The target is a HigA family addiction module antitoxin from Propionibacteriaceae.

Target sequence: MTTLGATVAAPIHPGEILMEELLIPLGISQRRLSVATGLSLQEISELVHCKCRITSDLAHRLAAYFGTSDQFWFDLQDSYDLESAEAACLC

Starting nanobody, numbered sequentially along its chain: QVQLQESGGGLVQPGGSLRLSCAASGDISDMKSVGWYRQAPGHQRELVAVKYKRRPPGYTESVKGRFTISRDNARKMVYLQMNSLKPEDTAVYYCNANPSLLALLYGGEGEYWGQGTQVTVSS

Co-folded model of the target and the binder:
Amino acid sequence: MTTLGATVAAPIHPGEILMEELLIPLGISQRRLSVATGLSLQEISELVHCKCRITSDLAHRLAAYFGTSDQFWFDLQDSYDLESAEAACLC
Amino acid sequence: QVQLQESGGGLVQPGGSLRLSCAASGDISDMKSVGWYRQAPGHQRELVAVKYKRRPPGYTESVKGRFTISRDNARKMVYLQMNSLKPEDTAVYYCNANPSLLALLYGGEGEYWGQGTQVTVSS
């Protein structure tokens, strides 16, 4: 069975994927992520609180650290944008 | 592994209220989402409500303001309070839980579903 419609009613931001699917299960703190990726704590905080978009720089750094493709992050942002008219932010 | 069992469905007059309950066989505190879906005869199953761990719930437009999803992890329950019921709310209602947001995004492994409970709103 599918869960079609859930992401329309409550779209899933890439920051929620970062927090719930990567940081929490792997036991990685935001500080550790900051040191490893070179992203500032402020940038990471904004992303996990769904206050900014995945930029090319964010996608590249996260992909390198977690071993995903850059496209994984771009696809998450595209899905969020399609399902939501909610505010975008610049990081 | 989690098994879900719905209850609380039934026949109700328009304008009435029902509270659906979904009992889980195990701990649901780590589920990344819980939700309610419904399927009317001749229609595809549609989302009614979804609740994530830390965000406000989402609702399909036709039920906003009338339905409220909640979860009680200590009691292993998910609820749907349905107020101001209309004949178009008639459907089988299914409880759903997902251990992964990626499963929710892409549809797949880890989804848990109940067997459904009938709600009938007759004029």
């Amino acid at each position: 069975m599918t869960t079609l419609g859930a992401t329309v009613a409550a779209p899933i931001h890439p920051g929620e994927i970062l927090m719930e699917e990567l940081l929490i299960p792997l036991g990685i703190s935001q500080r550790r992520l900051s040191v490893a990726t070179g992203l500032s704590l402020q940038e990471i905080s904004e992303l996990v609180h769904c206050k900014c978009r995945i930029t090319s720089d964010l996608a590249h750094r996260l992909a390198a650290y977690f071993g995903t493709s850059d496209q994984f992050w771009f696809d998450l942002q595209d899905s969020y944008d399609l399902e939501s008219a909610e505010a975008a932010c610049l990081c | 592994q989690v098994q879900l069992q719905e209850s609380g469905g039934g026949l109700v007059q328009p304008g009435g209220s029902l509270r659906l309950s979904c009992a889980a066989s195990g701990d649901i505190s780590d589920m990344k989402s819980v939700g309610w879906y419904r399927q009317a005869p001749g229609h595809q199953r549609e989302l009614v409500a979804v609740k994530y761990k830390r965000r406000p719930p989402g609702y399909t437009e036709s039920v906003k303001g009338r339905f409220t999803i909640s979860r009680d992890n200590a009691r292993k329950m998910v609820y749907l309070q349905m107020n101001s019921l209309k004949p178009e709310d008639t459907a089988v209602y299914y409880c759903n839980a997902n251990p992964s947001l990626l499963a929710l995004l892409y549809g797949g492994e880890g989804e848990y579903w109940g067997q459904g409970t009938q709600v009938t709103v007759s004029s």

Every structure and binding outcome here is a computational prediction, not a measurement.

## Trial 1

The edits are N98Q and L104I, both in the nanobody's CDR3. N98 grazes the target's T3, while L104 rests against T3 and I12.

The predicted effect is a looser hold on the target. Q98 only brushes M1, I104 makes no steady contact, and the shifted binder loses its K32 hydrogen bond to the target's E20 backbone. Isoleucine branches close to the backbone and may fit poorly here. The starting sequence remains the working design.

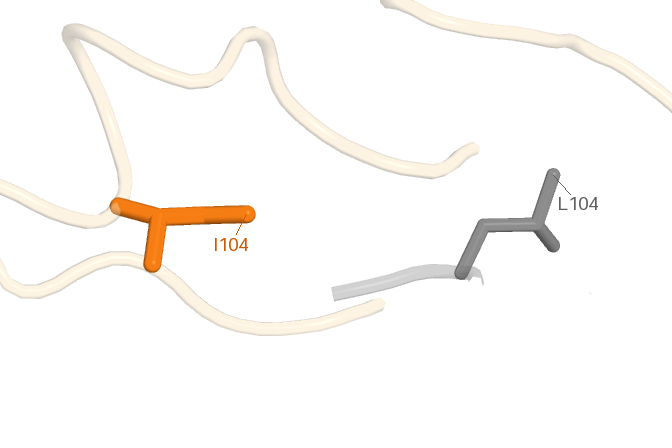
L104I, with the old binder overlaid on the new pose, shows the old side chain in gray and the new in orange; target residues, blue elsewhere, are too distant to draw. Throughout, dashed lines are the polar contacts of just the one model drawn; the text follows the consensus of the predictions, so the two can differ.

## Trial 2

G58T alters a CDR2 glycine that skims the target's A9 and A10. S100G removes a CDR3 hydroxyl from a residue hydrogen-bonded to the target's E21.

Predicted binding after these edits is much weaker, with no reliable placement of the binder. Crowding at 58 or loss of the hydrogen bond could be responsible.

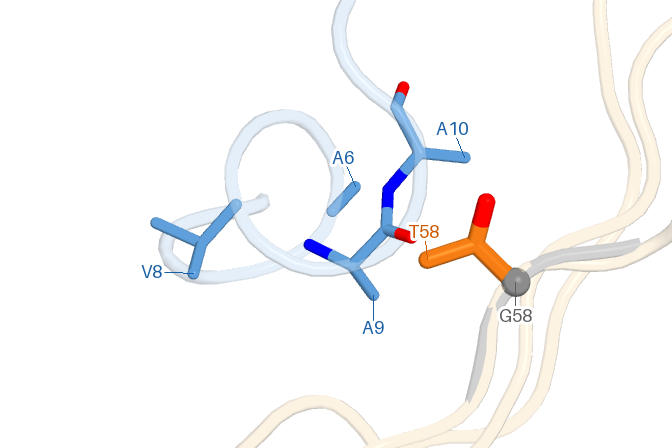
G58T is overlaid on the earlier pose, near target A6, V8, A9 and A10.

## Trial 3

This trial combines Y59H, N96R and L102M. Y59 and N96 lightly touch the target's A9 and T3, respectively, and L102 nestles against its I17 and F72.

The variant is expected to bind worse, and its pose is uncertain. Flexible methionine may fill that hydrophobic patch less snugly, though either companion edit could matter.

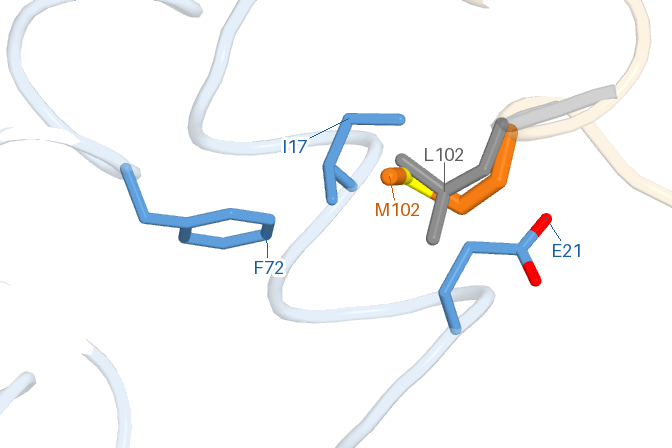
L102M is shown with target I17, E21 and F72.

## Trial 4

The edits are R55F and L104M. In CDR2, R55 forms a salt bridge with the target's E16 and a hydrogen bond to its P11 backbone. L104 meets T3 and I12.

The modelled hold is far looser, and no dependable pose emerges. Phenylalanine can supply neither of arginine's polar interactions, a plausible cost.

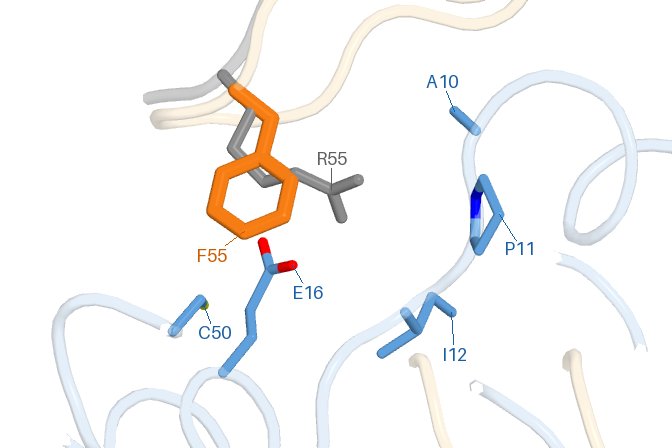
R55F is overlaid on the earlier pose, beside target A10, P11, I12, E16 and C50.

## Trial 5

Here the edits are Y59L, N96V and L104F. Y59 and N96 sit at the fringe, by the target's A9 and T3, while L104 lies against T3 and I12.

Computed binding is about the same. In a shifted pose, F104 keeps contact with I12, L59 forms a backbone-to-backbone hydrogen bond with the target's V8, and V96 has no steady partner. The binder's framework gains V8 but loses packing with M1, T3 and G5, so gains and losses may cancel. The edits are not kept.

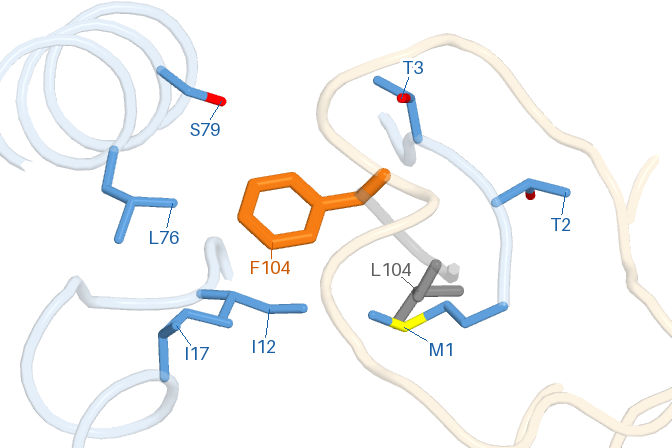
L104F appears with target M1, T2, T3, I12, I17, L76 and S79.

## Trial 6

R55W replaces the arginine that engages the target's E16 and P11, and Y59S shrinks the tyrosine grazing A9.

This variant is predicted to bind worse, without a trustworthy pose. Like phenylalanine, tryptophan lacks the positive charge that E16 appears to favor.

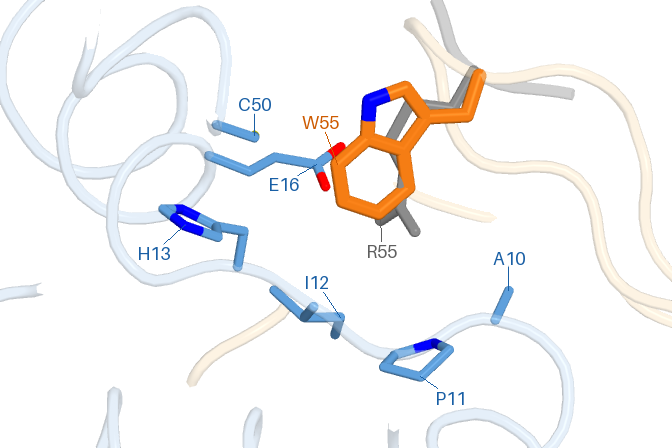
R55W is overlaid on the earlier pose, among target A10, P11, I12, H13, E16 and C50.

## Trial 7

The edits are K53R, Y59W and L104T. K53 and Y59 only brush the target's E20 and A9, whereas L104 presses against T3 and I12.

The expected hold is much looser, with the binder's position unresolved. Small, polar threonine may cover I12 poorly, but its effect cannot be separated from the other two.

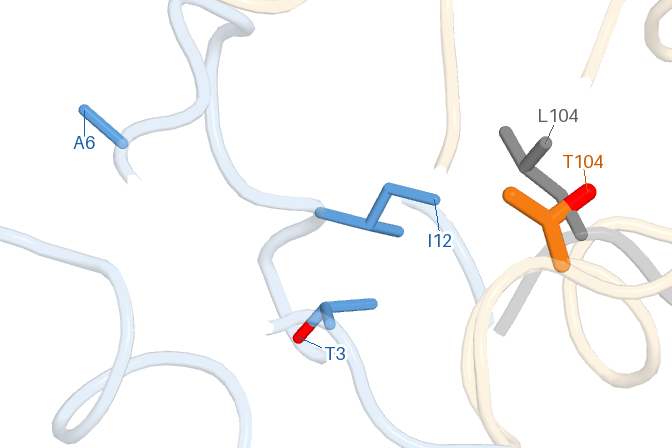
L104T is shown near target T3, A6 and I12.

## Trial 8

This trial makes R54T, Y59P and L101Q. R54 forms a salt bridge with the target's E20, and Y59 skims A9. L101 sits among I12, E16, I17 and E20, and its backbone hydrogen-bonds to E21.

Modelled binding is far weaker, and no pose is convincing. Losing a charge pair while making a central hydrophobic residue polar is a likely cause. Proline may also strain the backbone.

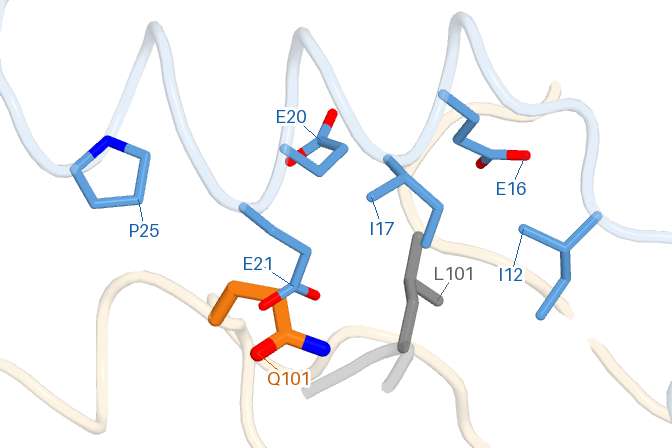
L101Q is overlaid on the earlier pose, with target I12, E16, I17, E20, E21 and P25.

## Trial 9

Y59N changes the tyrosine at the edge of the target's A9. L101Y puts a ring in place of the leucine tucked between I12 and the helix carrying I17.

The variant is computed to bind much worse and has no settled placement. Tyrosine may be too bulky for the space leucine occupies.

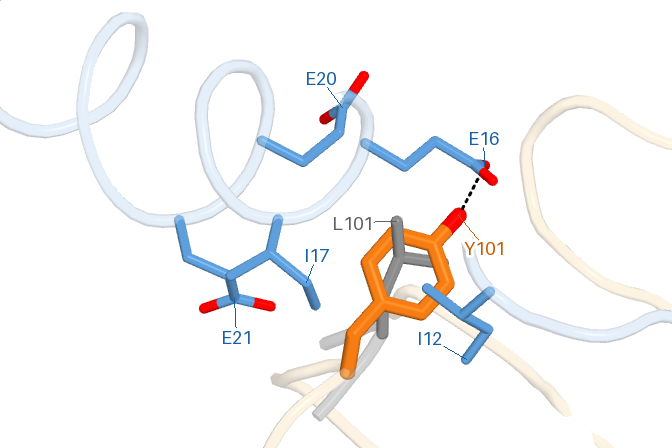
L101Y is drawn with target I12, E16, I17, E20 and E21.

## Trial 10

The edits are R54Q, S100F and L101K. R54 pairs with the target's E20, S100 hydrogen-bonds to E21, and L101 lies against I12 and I17.

The predicted grip is far looser, and the pose is unreliable. Although lysine might seem suited to the nearby glutamates, it could place a charge against hydrophobic side chains. The two other edits also give up polar contacts.

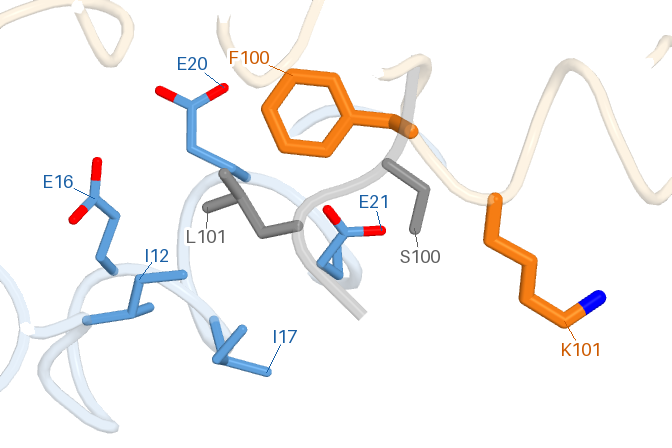
L101K and S100F are overlaid on the earlier pose, by target I12, E16, I17, E20 and E21.

## Trial 11

G58E and Y59L alter neighboring CDR2 residues. Both lightly touch the target's A9, and G58 also grazes A10.

Binding is predicted to be weaker, with no clear pose. Y59L was tolerated in trial 5, in different company, so suspicion falls on G58E. The site may need glycine's small size or backbone freedom.

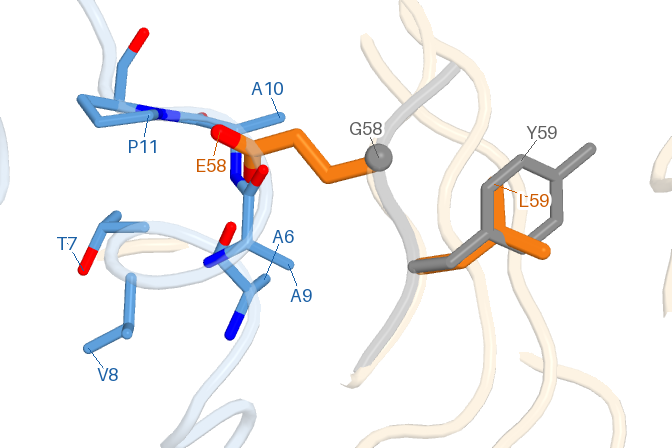
G58E and Y59L are overlaid on the earlier pose, along target A6 through P11.

## Trial 12

G58E now comes with E111S. G58 lies by the target's A9 and A10, and E111, in CDR3, brushes M1, T2 and T3.

This variant is expected to bind far worse, again without a dependable pose. Every variant lacking G58 has fallen behind, although the faint contacts do not explain the size of this drop.

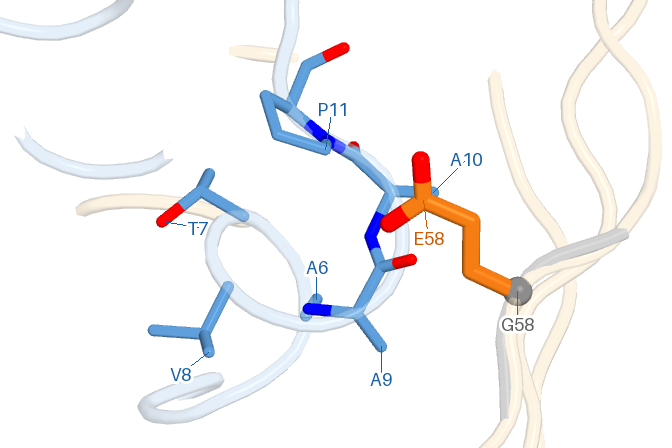
G58E is overlaid on the earlier pose, facing target A6 through P11.

## Trial 13

The edits are L102A, L104I and E111D. L102 covers the target's I17 and F72, L104 meets T3 and I12, and E111 skims the first three residues.

The computed hold is much looser, and the placement is doubtful. Alanine probably leaves a gap over I17 and F72, perhaps compounded by the isoleucine that lost contact in trial 1.

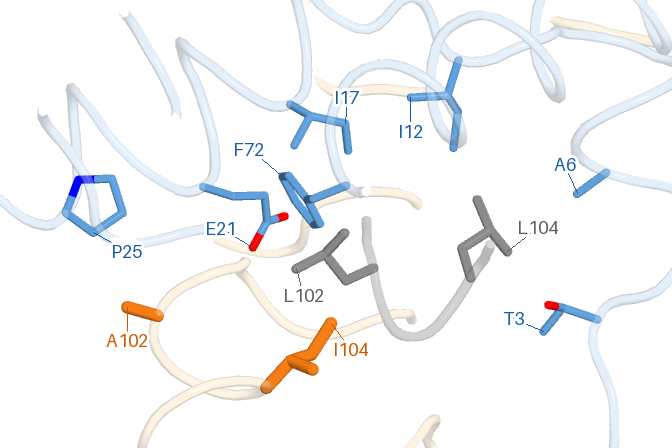
L102A and L104I are overlaid on the earlier pose, with target T3, A6, I12, I17, E21, P25 and F72.

## Trial 14

L101I and L105V alter two CDR3 leucines that both rest on the target's I12 and I17.

Modelled binding is weaker, and no firm pose is found. Both replacements are hydrophobic but branch near the backbone, which suggests that shape and reach matter too.

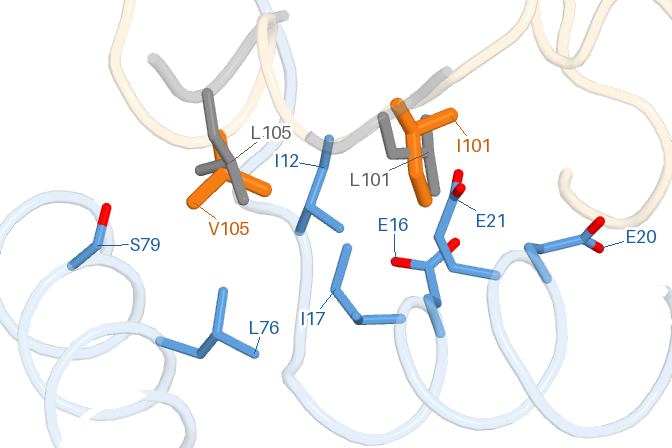
L101I and L105V appear with target I12, E16, I17, E20, E21, L76 and S79.

## Trial 15

L104A trims the leucine lying against the target's T3 and I12. E111D shortens the glutamate grazing M1, T2 and T3.

The variant is predicted to bind worse, with an uncertain pose. Alanine is probably too short to reach I12.

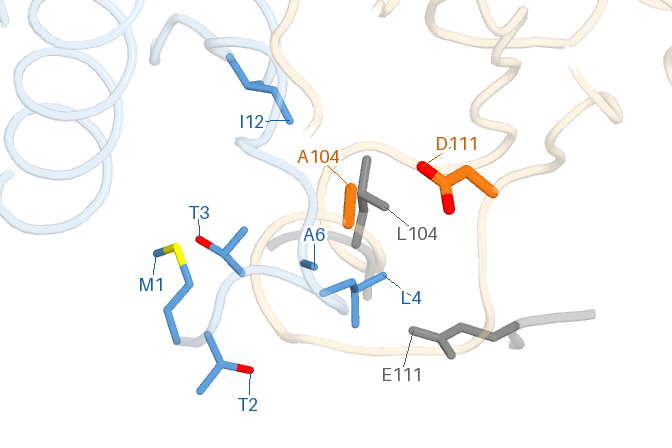
L104A and E111D are shown near target M1 through L4, A6 and I12.

## Trial 16

The edits are Y106W and E111N, both in CDR3. Y106 only brushes the target's L76, and E111 skims M1, T2 and T3.

The predicted hold is tighter. W106 lies against the target's helical residues F72, D75 and L76 and hydrogen-bonds to S79. N111 just grazes T3, and the binder's K32 gains a salt bridge with E21. Tryptophan's broad ring and hydrogen-bond donor plausibly suit this partly hydrophobic, partly polar surface, though neither edit is tested alone. Both enter the working design.

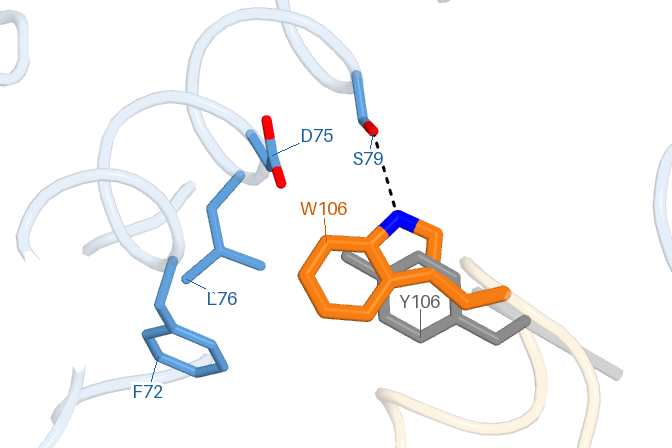
Y106W is shown with target F72, D75, L76 and S79.

## Trial 17

S33T, Y52I and L104Y are made on the new working design. S33, in CDR1, has no steady target contact. Y52, in CDR2, hydrogen-bonds to the target's A6 and A10 backbones and rests on A10 and I12. L104 meets T3 and I12.

Computed binding is stronger. The pose shifts, Y104 leans on I12, and the framework's L47 trades the target's G5 and A6 for V8. T33 still has no steady partner, and I52 only brushes A9, I12 and E16. As in trial 5, a ring at 104 seems compatible with I12, but the contacts do not explain the gain. All three edits are kept.

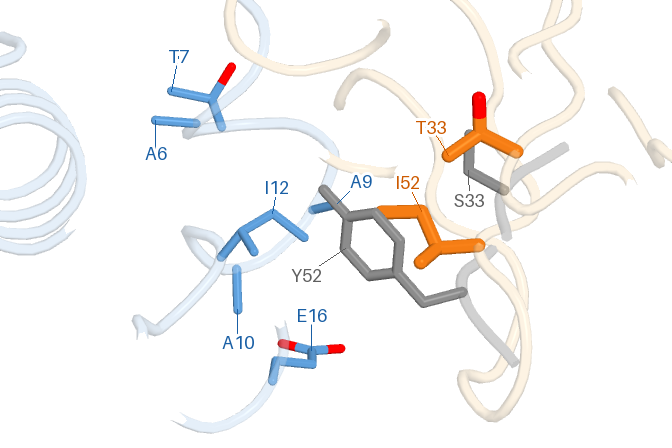
Y52I and S33T are shown with target A6, T7, A9, A10, I12 and E16.

## The resulting design

The best design overall carries S33T, Y52I, L104Y, Y106W and E111N. It is predicted to bind far better than the start, with moderate confidence in its interface.

Final sequence: QVQLQESGGGLVQPGGSLRLSCAASGDISDMKTVGWYRQAPGHQRELVAVKIKRRPPGYTESVKGRFTISRDNARKMVYLQMNSLKPEDTAVYYCNANPSLLAYLWGGEGNYWGQGTQVTVSS

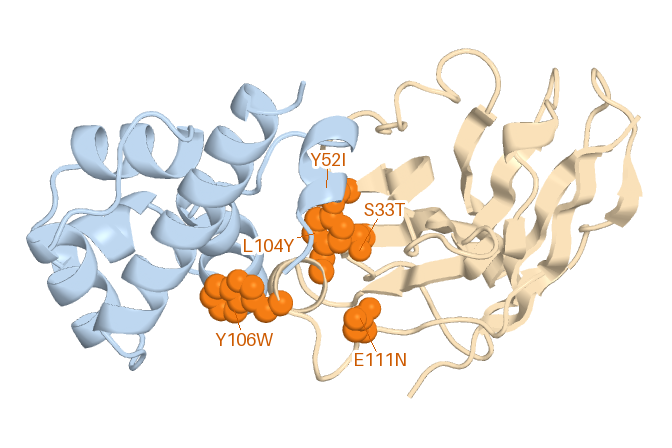
The final complex shows the target in pale blue, the binder in pale orange and the changed side chains as orange spheres.

## What this target wants

The predictions favor a hydrophobic CDR3 covering the target's I12, I17 and F72. That means leucine at binder positions 101, 102 and 105, leucine or an aromatic ring at 104, and tryptophan at 106 to extend the contact to D75, L76 and S79. Beside this patch, they favor positive charges facing the target's glutamates: R55 with E16, R54 with E20 and K32 with E21. The binder's L47 adds contact with V8.

Because edits always came in groups, the cautions are inferences. The predictions disfavor replacing G58 or S100, removing the charge at 54 or 55, shortening or reshaping the leucines at 101, 102 and 105, and placing small or beta-branched side chains at 104.